The target was a LysM domain protein from Lactobacillales, possibly a single domain of it.

Target sequence: MTPAATTQASTTTTATAATTSSSKEWIAQKESGGSYTATNGQLIGRYQLSASYLNGDYSAANQEKVADQYVTSRYGSWDAAKSFWLSNGWY

Starting nanobody, numbered sequentially along the chain: QVQLVQSGGGLVQAGGSLRLSCAASVRISSNYDMGWYRQAPGKQRELVADIRSDGRTGYADSGKGRFTISRDNAKNTVYLQMNRLKPEDTAVYYCHALYVSDLTNTAWGQGTQVTVSS

Predicted structure:
């Protein structure tokens, strides 16, 4: 069932890879400004994941996949991860 | 692989305190992110307190200022000190370990009931 607002103009990347949410994008902007190439010590990419979790695959697709896995495992949802970030300044 | 054995918990009146313990079968100090979660009846399990392998601690709003997570490396044990308990804190509490080099390497404790009566 599609809302009448016709929001299909959002990027089509949600069709294949990720359950993209506004909380996920919010965290990406806070962690890296959205950059897949950002680094901060051992933290890599768009979601500032530990390099060890990426296991040598720094591609955008792997960053998206591993971020979803981490957040689901640790917080259960991206909304919960954002709430944690707001309370603590990190996730 | 990692085994987590919890202790503590029980029945306490509102305003009271409890300390939960979670003893690990392997050294956790530098290789595991540890957390305390809780699940109240009819609700989703939620992260309450987090202690990372690098020593950072974080808290959900529901317990911030009242709950403290800590780690005793000599005893290989993680604690949750819960002060000024409220009936809303009633839940089964679980400790959780996540290996910092492998997202699939996780373990849960067996759970301990915390019941706060008014």
């Amino acid at each position: 069932m599609t809302p009448a607002a016709t929001t299909q103009a959002s990027t089509t990347t949600t069709a294949t890879a990720a359950t993209t949410s506004s909380s996920k994008e919010w965290i990406a902007q806070k962690e890296s400004g959205g950059s897949y190439t950002a680094t901060n010590g051992q933290l890599i990419g768009r979601y500032q994941l530990s390099a060890s979790y990426l296991n040598g695959d720094y591609s955008a697709a792997n960053q998206e996949k591993v971020a979803d896995q981490y957040v689901t495992s640790r917080y259960g949802s991206w909304d919960a991860a954002k709430s944690f970030w707001l309370s603590n300044g990190w996730y | 692989q990692v085994q987590l054995v919890q202790s503590g918990g029980g029945l306490v009146q509102a305003g009271g305190s409890l300390r939960l313990s979670c003893a690990a079968s392997v050294r956790i100090s530098s290789n595991y992110d540890m957390g305390w979660y809780r699940q109240a009846p009819g609700k989703q399990r939620e992260l309450v307190a987090d202690i990372r392998s690098d020593g950072r601690t974080g808290y959900a709003d529901s317990g911030k200022g009242r709950f403290t997570i800590s780690r005793d490396n000599a005893k290989n044990t993680v604690y949750l000190q819960m002060n000024r308990l409220k009936p809303e804190d009633t839940a089964v509490y679980y400790c959780h370990a996540l290996y910092v080099s492998d997202l699939t390497n996780t373990a849960w404790g067996q759970g301990t009931q915390v019941t706060v009566s008014s």

All structures and binding effects here were predicted, not measured, and may be mistaken.

M34W/G35Y/Y59P changed CDR1 and CDR2 of the starting design. The backbones of Met34 and Tyr59 had hydrogen-bonded to target Arg74 and Asn88, respectively, and Gly35 had grazed that arginine. Predicted binding was sharply reduced, and no reliable complex emerged. Two bulky rings may have crowded the area around target Arg74, while proline lacks a backbone NH and restricts the chain.

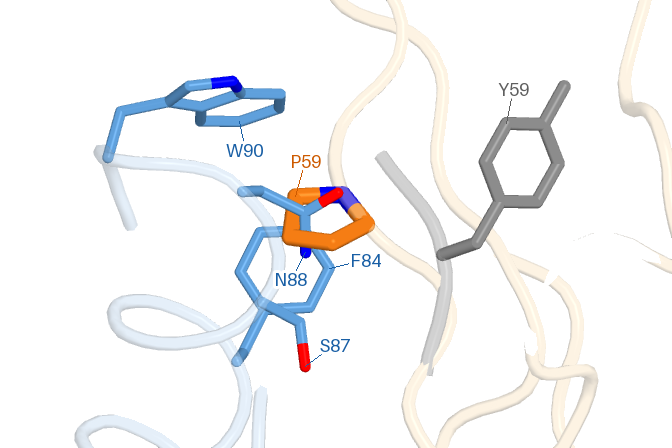
Y59P overlaid on the earlier pose near target Phe84, Ser87, Asn88 and Trp90, with the old side chain gray, the new one orange and target residues blue. The close-ups each come from a single predicted structure, whose polar contacts are dashed; the description keeps to bonds found in a majority of the models.

T57W enlarged a CDR2 threonine that had lightly touched target Asn88 and Trp90. Predicted binding was essentially unchanged, so the starting design remained the running best. The indole only brushed target Trp90, apparently finding little surface to cover.

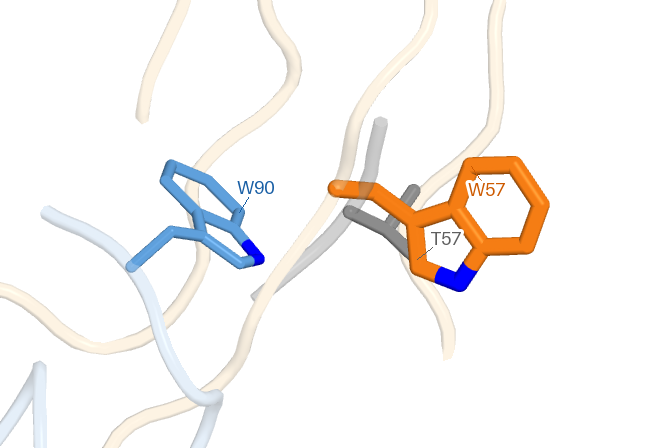
T57W beside target Trp90.

S101N replaced a CDR3 serine in faint contact with target Ser52 and Tyr53. This mutant was a better predicted binder and became the running best. Asn101 packed against target Ser52, suggesting that the longer polar side chain closed a small gap in this pose.

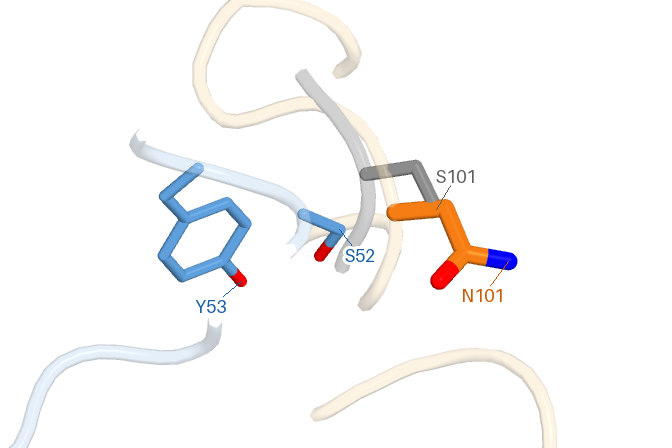
S101N with target Ser52 and Tyr53.

L98I altered a CDR3 leucine that had rested on target Tyr53 and Tyr70. The calculation had no real preference, and the replacement was not kept. Ile98 lay against target Ser73 and Arg74 instead. Binder Asp33 gained a salt bridge to that arginine as binder Asp50 lost one, so the changes may have cancelled out.

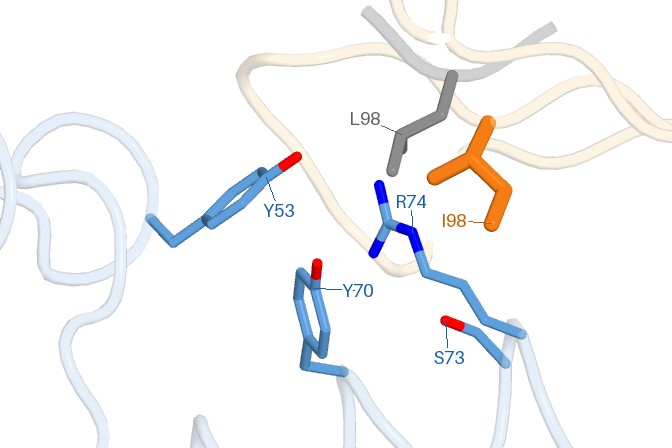
L98I among target Tyr53, Tyr70, Ser73 and Arg74.

D50H/R52K/G58L reworked CDR2. Asp50 had formed a salt bridge with target Arg74 and packed on Phe84. Binder Arg52, though close to the like charge of target Arg74, had hydrogen-bonded to the target's Tyr70, Tyr75 and Tyr91 backbone and leaned on its Trp90. Binder Gly58 had made only glancing contacts. The mutant was strongly disfavored by the calculation and could not be placed reliably. Histidine lacks the negative charge and lysine offers fewer hydrogen bonds than arginine, so the polar network may have come apart.

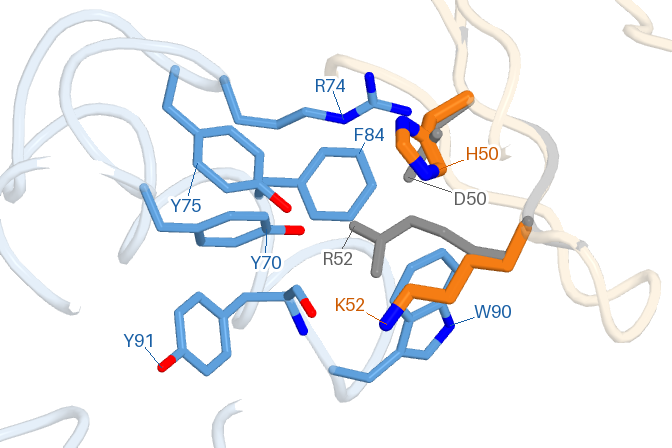
R52K and D50H overlaid on the earlier pose, with target Tyr70, Arg74, Tyr75, Phe84, Trp90 and Tyr91.

R52V/N101Q/D102W changed the same arginine and two CDR3 residues: Asn101, which had packed on target Ser52, and Asp102, which had skimmed target Tyr53. It underperformed badly in silico, with no dependable pose. Valine cannot make the side-chain hydrogen bonds of binder Arg52, which plausibly mattered here, although the bulkier CDR3 may also have contributed.

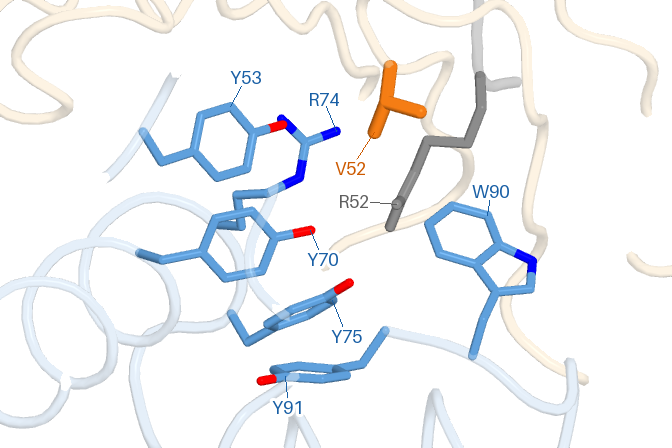
R52V with target Tyr70, Arg74, Tyr75, Trp90 and Tyr91.

In R56F/Y99F/D102M, CDR2 Arg56 had lain against target Trp90. In CDR3, the Tyr99 backbone had hydrogen-bonded to target Tyr53, which binder Asp102 had just reached. The mutant was a much poorer predicted binder. The pose moved, none of the new side chains held a contact, and binder Arg52 lost its bond to target Tyr75. The added hydrophobic surface apparently found no partner.

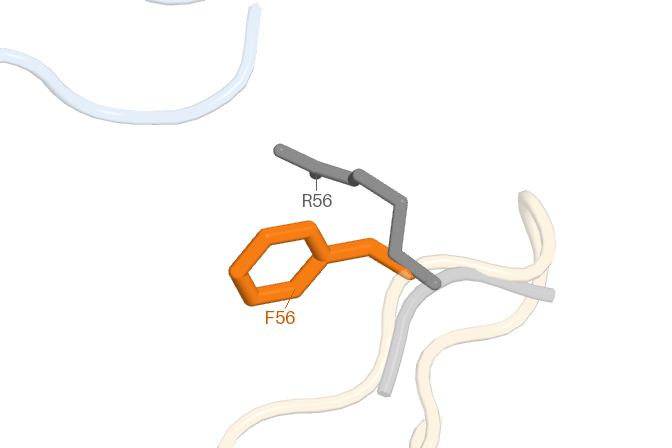
R56F with the old binder overlaid on the new pose and no target residue near enough to draw.

D33K/D50K/L103R placed a positive charge in each CDR. Asp33 had sat at the fringe of target Tyr53 and Arg74, binder Asp50 had paired with that arginine, and binder Leu103 had packed on target Tyr53, Gln69 and Tyr70. Predicted binding was greatly reduced, and no credible complex was found. Repulsion from target Arg74 and a charge forced against an aromatic patch were both plausible causes.

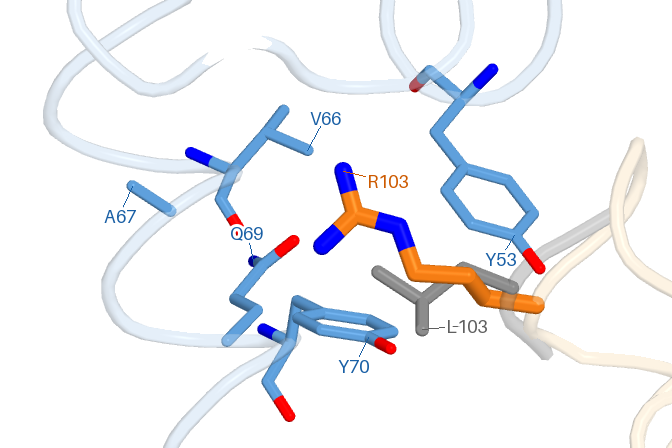
L103R overlaid on the earlier pose, with target Tyr53, Val66, Gln69 and Tyr70.

N31F/G58R/L98I combined replacements at CDR1 Asn31, which had no stable contact, CDR2 Gly58, which had grazed target Phe84, Asn88 and Trp90, and CDR3 Leu98, which had rested on target Tyr53 and Tyr70. The mutant outperformed the running best in silico, and all three were carried forward.

In a shifted pose, binder Arg58 hydrogen-bonded to the target's Tyr70 and Tyr91 backbone and packed on its Trp90, much as binder Arg52 had done, again near target Arg74. Binder Ile98 met target Ser73 and Arg74, binder Asp33 bonded to target Tyr53 and Arg74, and binder Phe31 made no lasting contact. Arginine's flat, hydrogen-bonding tip suits such an aromatic site, but G58R was never tested alone.

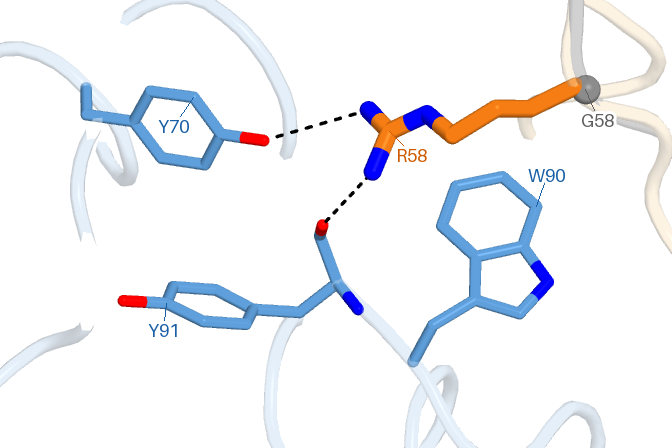
G58R with target Tyr70, Trp90 and Tyr91, the old binder overlaid on the new pose.

R52T/N101S/D102N removed the arginine that now hydrogen-bonded to target Tyr53 and Tyr70, and changed two CDR3 residues with no stable contacts. Predicted binding stayed about level, and the mutant was set aside. Thr52 and Asn102 stayed clear of the target, while the Ser101 backbone bonded to target Asn55. Binder Arg52 had perhaps become dispensable once Arg58 served the aromatic site.

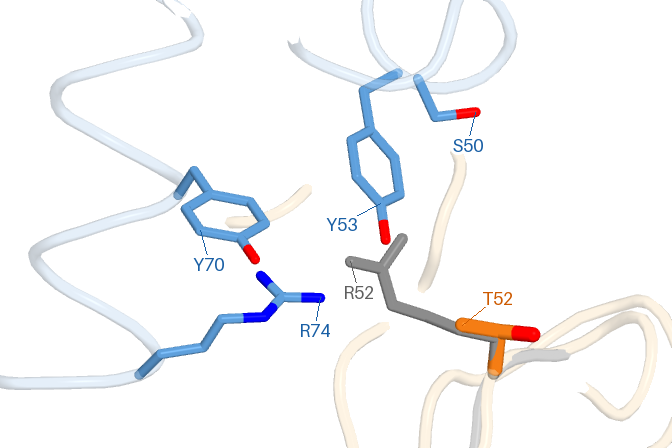
R52T with target Ser50, Tyr53, Tyr70 and Arg74.

N101S alone restored the original serine where asparagine no longer held a contact. It performed about equally in silico and was not adopted. The Ser101 backbone again bonded to target Asn55, evidently with little net benefit.

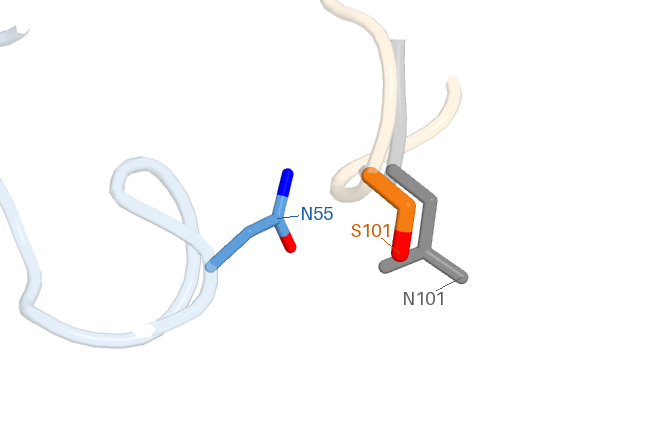
N101S beside target Asn55.

I98M/N101S/L103P joined that reversion to replacements of Ile98, which had packed on target Ser73 and Arg74, and Leu103, which had covered target Tyr53, Gln69 and Tyr70. The calculation disfavored it heavily. Met98 reached target Tyr53, Tyr70 and Arg74, and binder Pro103 kept the leucine's partners while adding a backbone bond to target Ser73. However, binder Asp33 lost its salt bridge and binder Arg58 its bond to target Tyr70, which may have outweighed the gains.

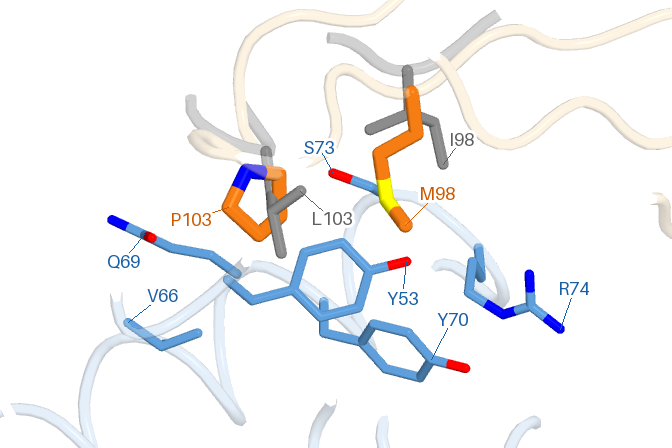
L103P and I98M with target Tyr53, Gln69, Tyr70, Ser73 and Arg74.

D50H/R56H/L103G changed two CDR2 residues that by now only brushed the target, Asp50 at Trp90 and Arg56 at Gln42, along with binder Leu103 on the tyrosine patch. This was a far poorer predicted binder with no trustworthy pose. Glycine would leave the patch uncovered and loosen CDR3, though the histidines could not be ruled out.

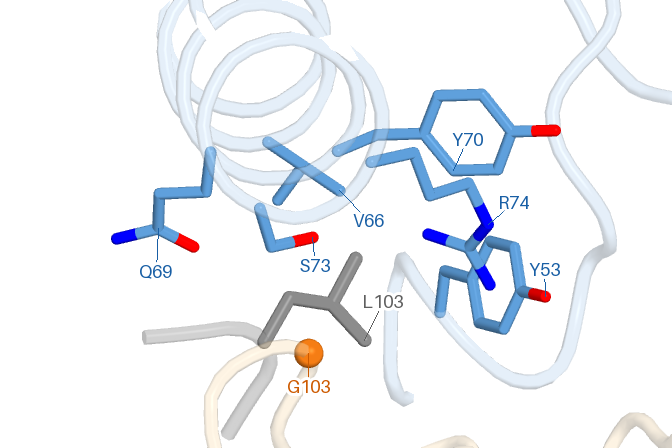
L103G with target Tyr53, Val66, Gln69 and Tyr70.

Y99L replaced a CDR3 tyrosine that had no stable target contact in this pose. Predicted binding was reduced by a wide margin. Leu99 made no contact either, but binder Tyr37 lost its hydrogen bond to the target Arg74 backbone, and binder Ile98 came off target Ser73. The effect was presumably indirect, perhaps through loop shape.

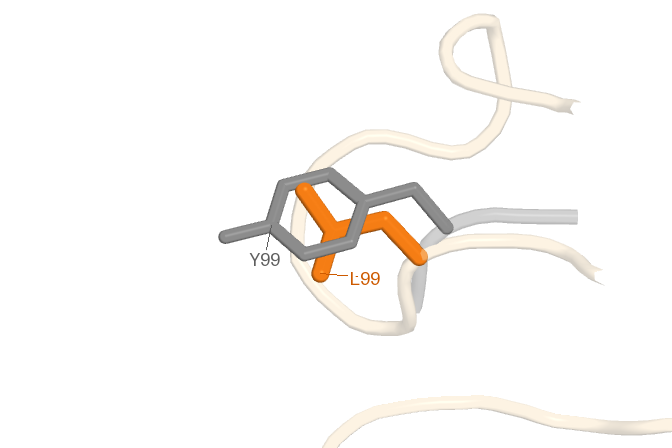
Y99L, with no target residue near enough to draw.

I98Y/N101T/L103I revisited CDR3 at Ile98, beside target Ser73 and Arg74, at the unengaged Asn101, and at Leu103, on target Tyr53, Gln69 and Tyr70. The mutant underperformed in silico. Tyr98 hydrogen-bonded to target Tyr53 and Arg74, binder Thr101 packed on target Asn55, and binder Ile103 retained the leucine's contacts. Yet the binder lost the Asp33 salt bridge, the Tyr37 bond and the Arg58 bond to target Tyr70. As with methionine, a larger residue at 98 may have displaced more useful interactions.

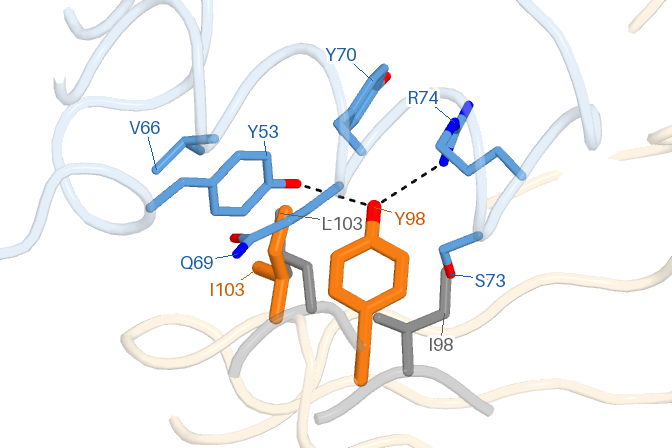
L103I and I98Y with target Tyr53, Gln69, Tyr70, Ser73 and Arg74.

R52K/N101I/T104N altered Arg52, bonded to target Tyr53 and Tyr70, the unengaged binder Asn101, and CDR3 Thr104, which had packed on target Gln69. Predicted binding was severely reduced, and no pose was convincing. Since threonine had been tolerated at 52, losing the arginine seemed an insufficient explanation, leaving the lysine itself or either CDR3 replacement as candidates.

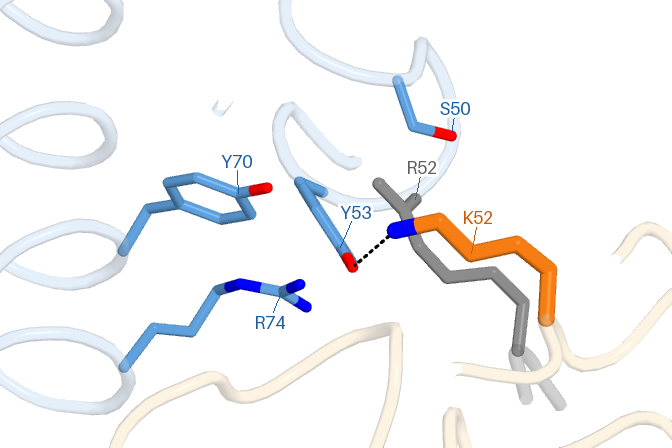
R52K with target Ser50, Tyr53, Tyr70 and Arg74.

D102N neutralized a CDR3 aspartate with no lasting target contact. The mutant was markedly disfavored by the calculation. Asn102 also stayed off the target, and the contacts did not explain the drop, particularly as it had been tolerated alongside R52T/N101S.

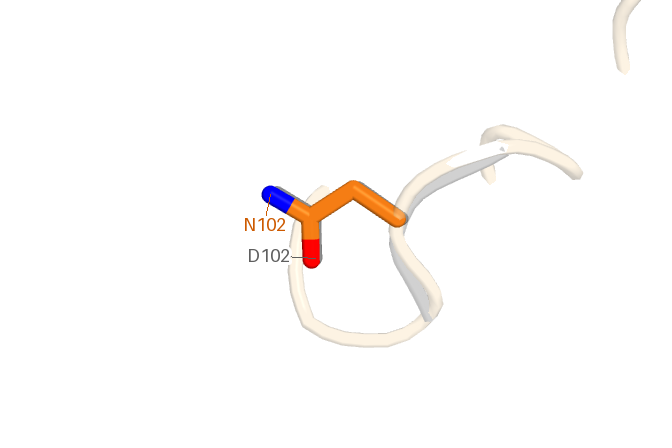
D102N, with no target residue near enough to draw.

D50F/R52V/R58A removed three CDR2 charges. Asp50 had grazed target Trp90, binder Arg52 had bonded to target Tyr53 and Tyr70, and binder Arg58 had engaged target Tyr70, Trp90 and Tyr91. The result was a poorer predicted binder. Phe50 packed on target Arg74, Tyr75, Phe84 and Trp90, binder Ala58 touched the last two, and binder Val52 contributed little. Nonpolar packing apparently could not make up for the hydrogen bonds of both arginines.

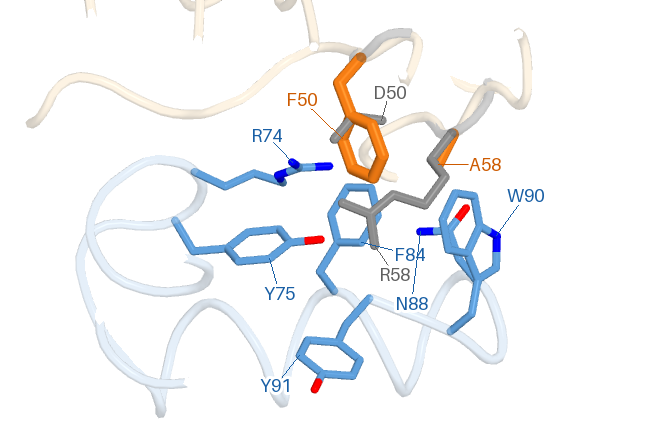
R58A and D50F with target Arg74, Tyr75, Phe84, Trp90 and Tyr91, the old binder overlaid on the new pose.

R52T/Y99L/N101S replaced Arg52, with its bonds to target Tyr53 and Tyr70, and the unengaged binder Tyr99 and Asn101. Predicted binding was improved, and the mutant became the running best. Thr52 and Leu99 made no stable contacts, while the Ser101 backbone bonded to target Asn55. Removing a positive charge near target Arg74 may have helped, but the contacts did not explain why Y99L, so costly alone, was accommodated here.

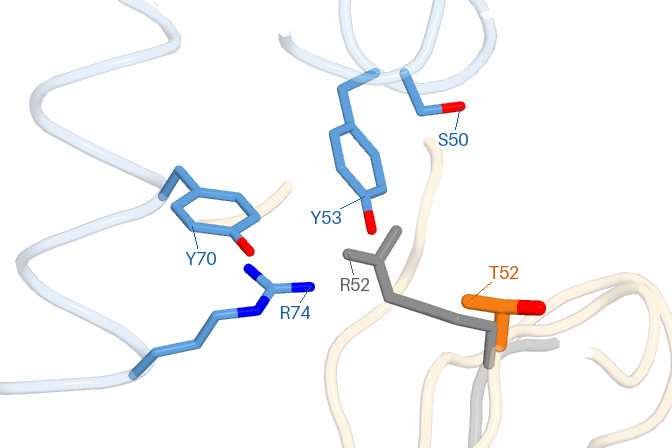
R52T with target Ser50, Tyr53, Tyr70 and Arg74.

This mutant was the best overall, a much better predicted binder than the start, with a confidently modelled interface. It carried N31F/R52T/G58R/L98I/Y99L, with position 101 back to serine.

Final sequence: QVQLVQSGGGLVQAGGSLRLSCAASVRISSFYDMGWYRQAPGKQRELVADITSDGRTRYADSGKGRFTISRDNAKNTVYLQMNRLKPEDTAVYYCHAILVSDLTNTAWGQGTQVTVSS

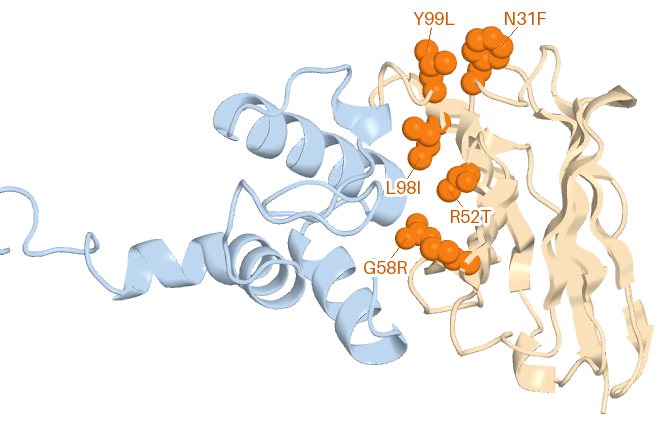
The final complex, with the target pale blue, the binder pale orange and side chains that differ from the start as orange spheres.

The predictions favored a binder that surrounded target Arg74, with an acidic Asp33 for the salt bridge, framework Tyr37 bonding to the backbone and a compact Ile98 packed alongside. They also favored a CDR2 arginine, finally at 58, reaching the target's Tyr70, Trp90 and Tyr91 backbone. Aliphatic Val100 and Leu103 in CDR3 covered the area around target Tyr53, and binder Thr104 met target Gln69. Framework Leu47 and Ala60 supplied nonpolar contact with target Phe84, while the backbones of binder Asp61 and Ser101 bonded to target Asn88 and Asn55.

The calculation disfavored combinations that put lysines at binder positions 33 and 50, removed the arginines at both 52 and 58, enlarged residue 98, or placed glycine, proline or arginine at 103. Extra contacts were a poor trade when the bonds to target Arg74 and Tyr70 were lost. Binder positions 99 and 102 mattered without touching the target, so replacements there were best judged together with the rest of the sequence.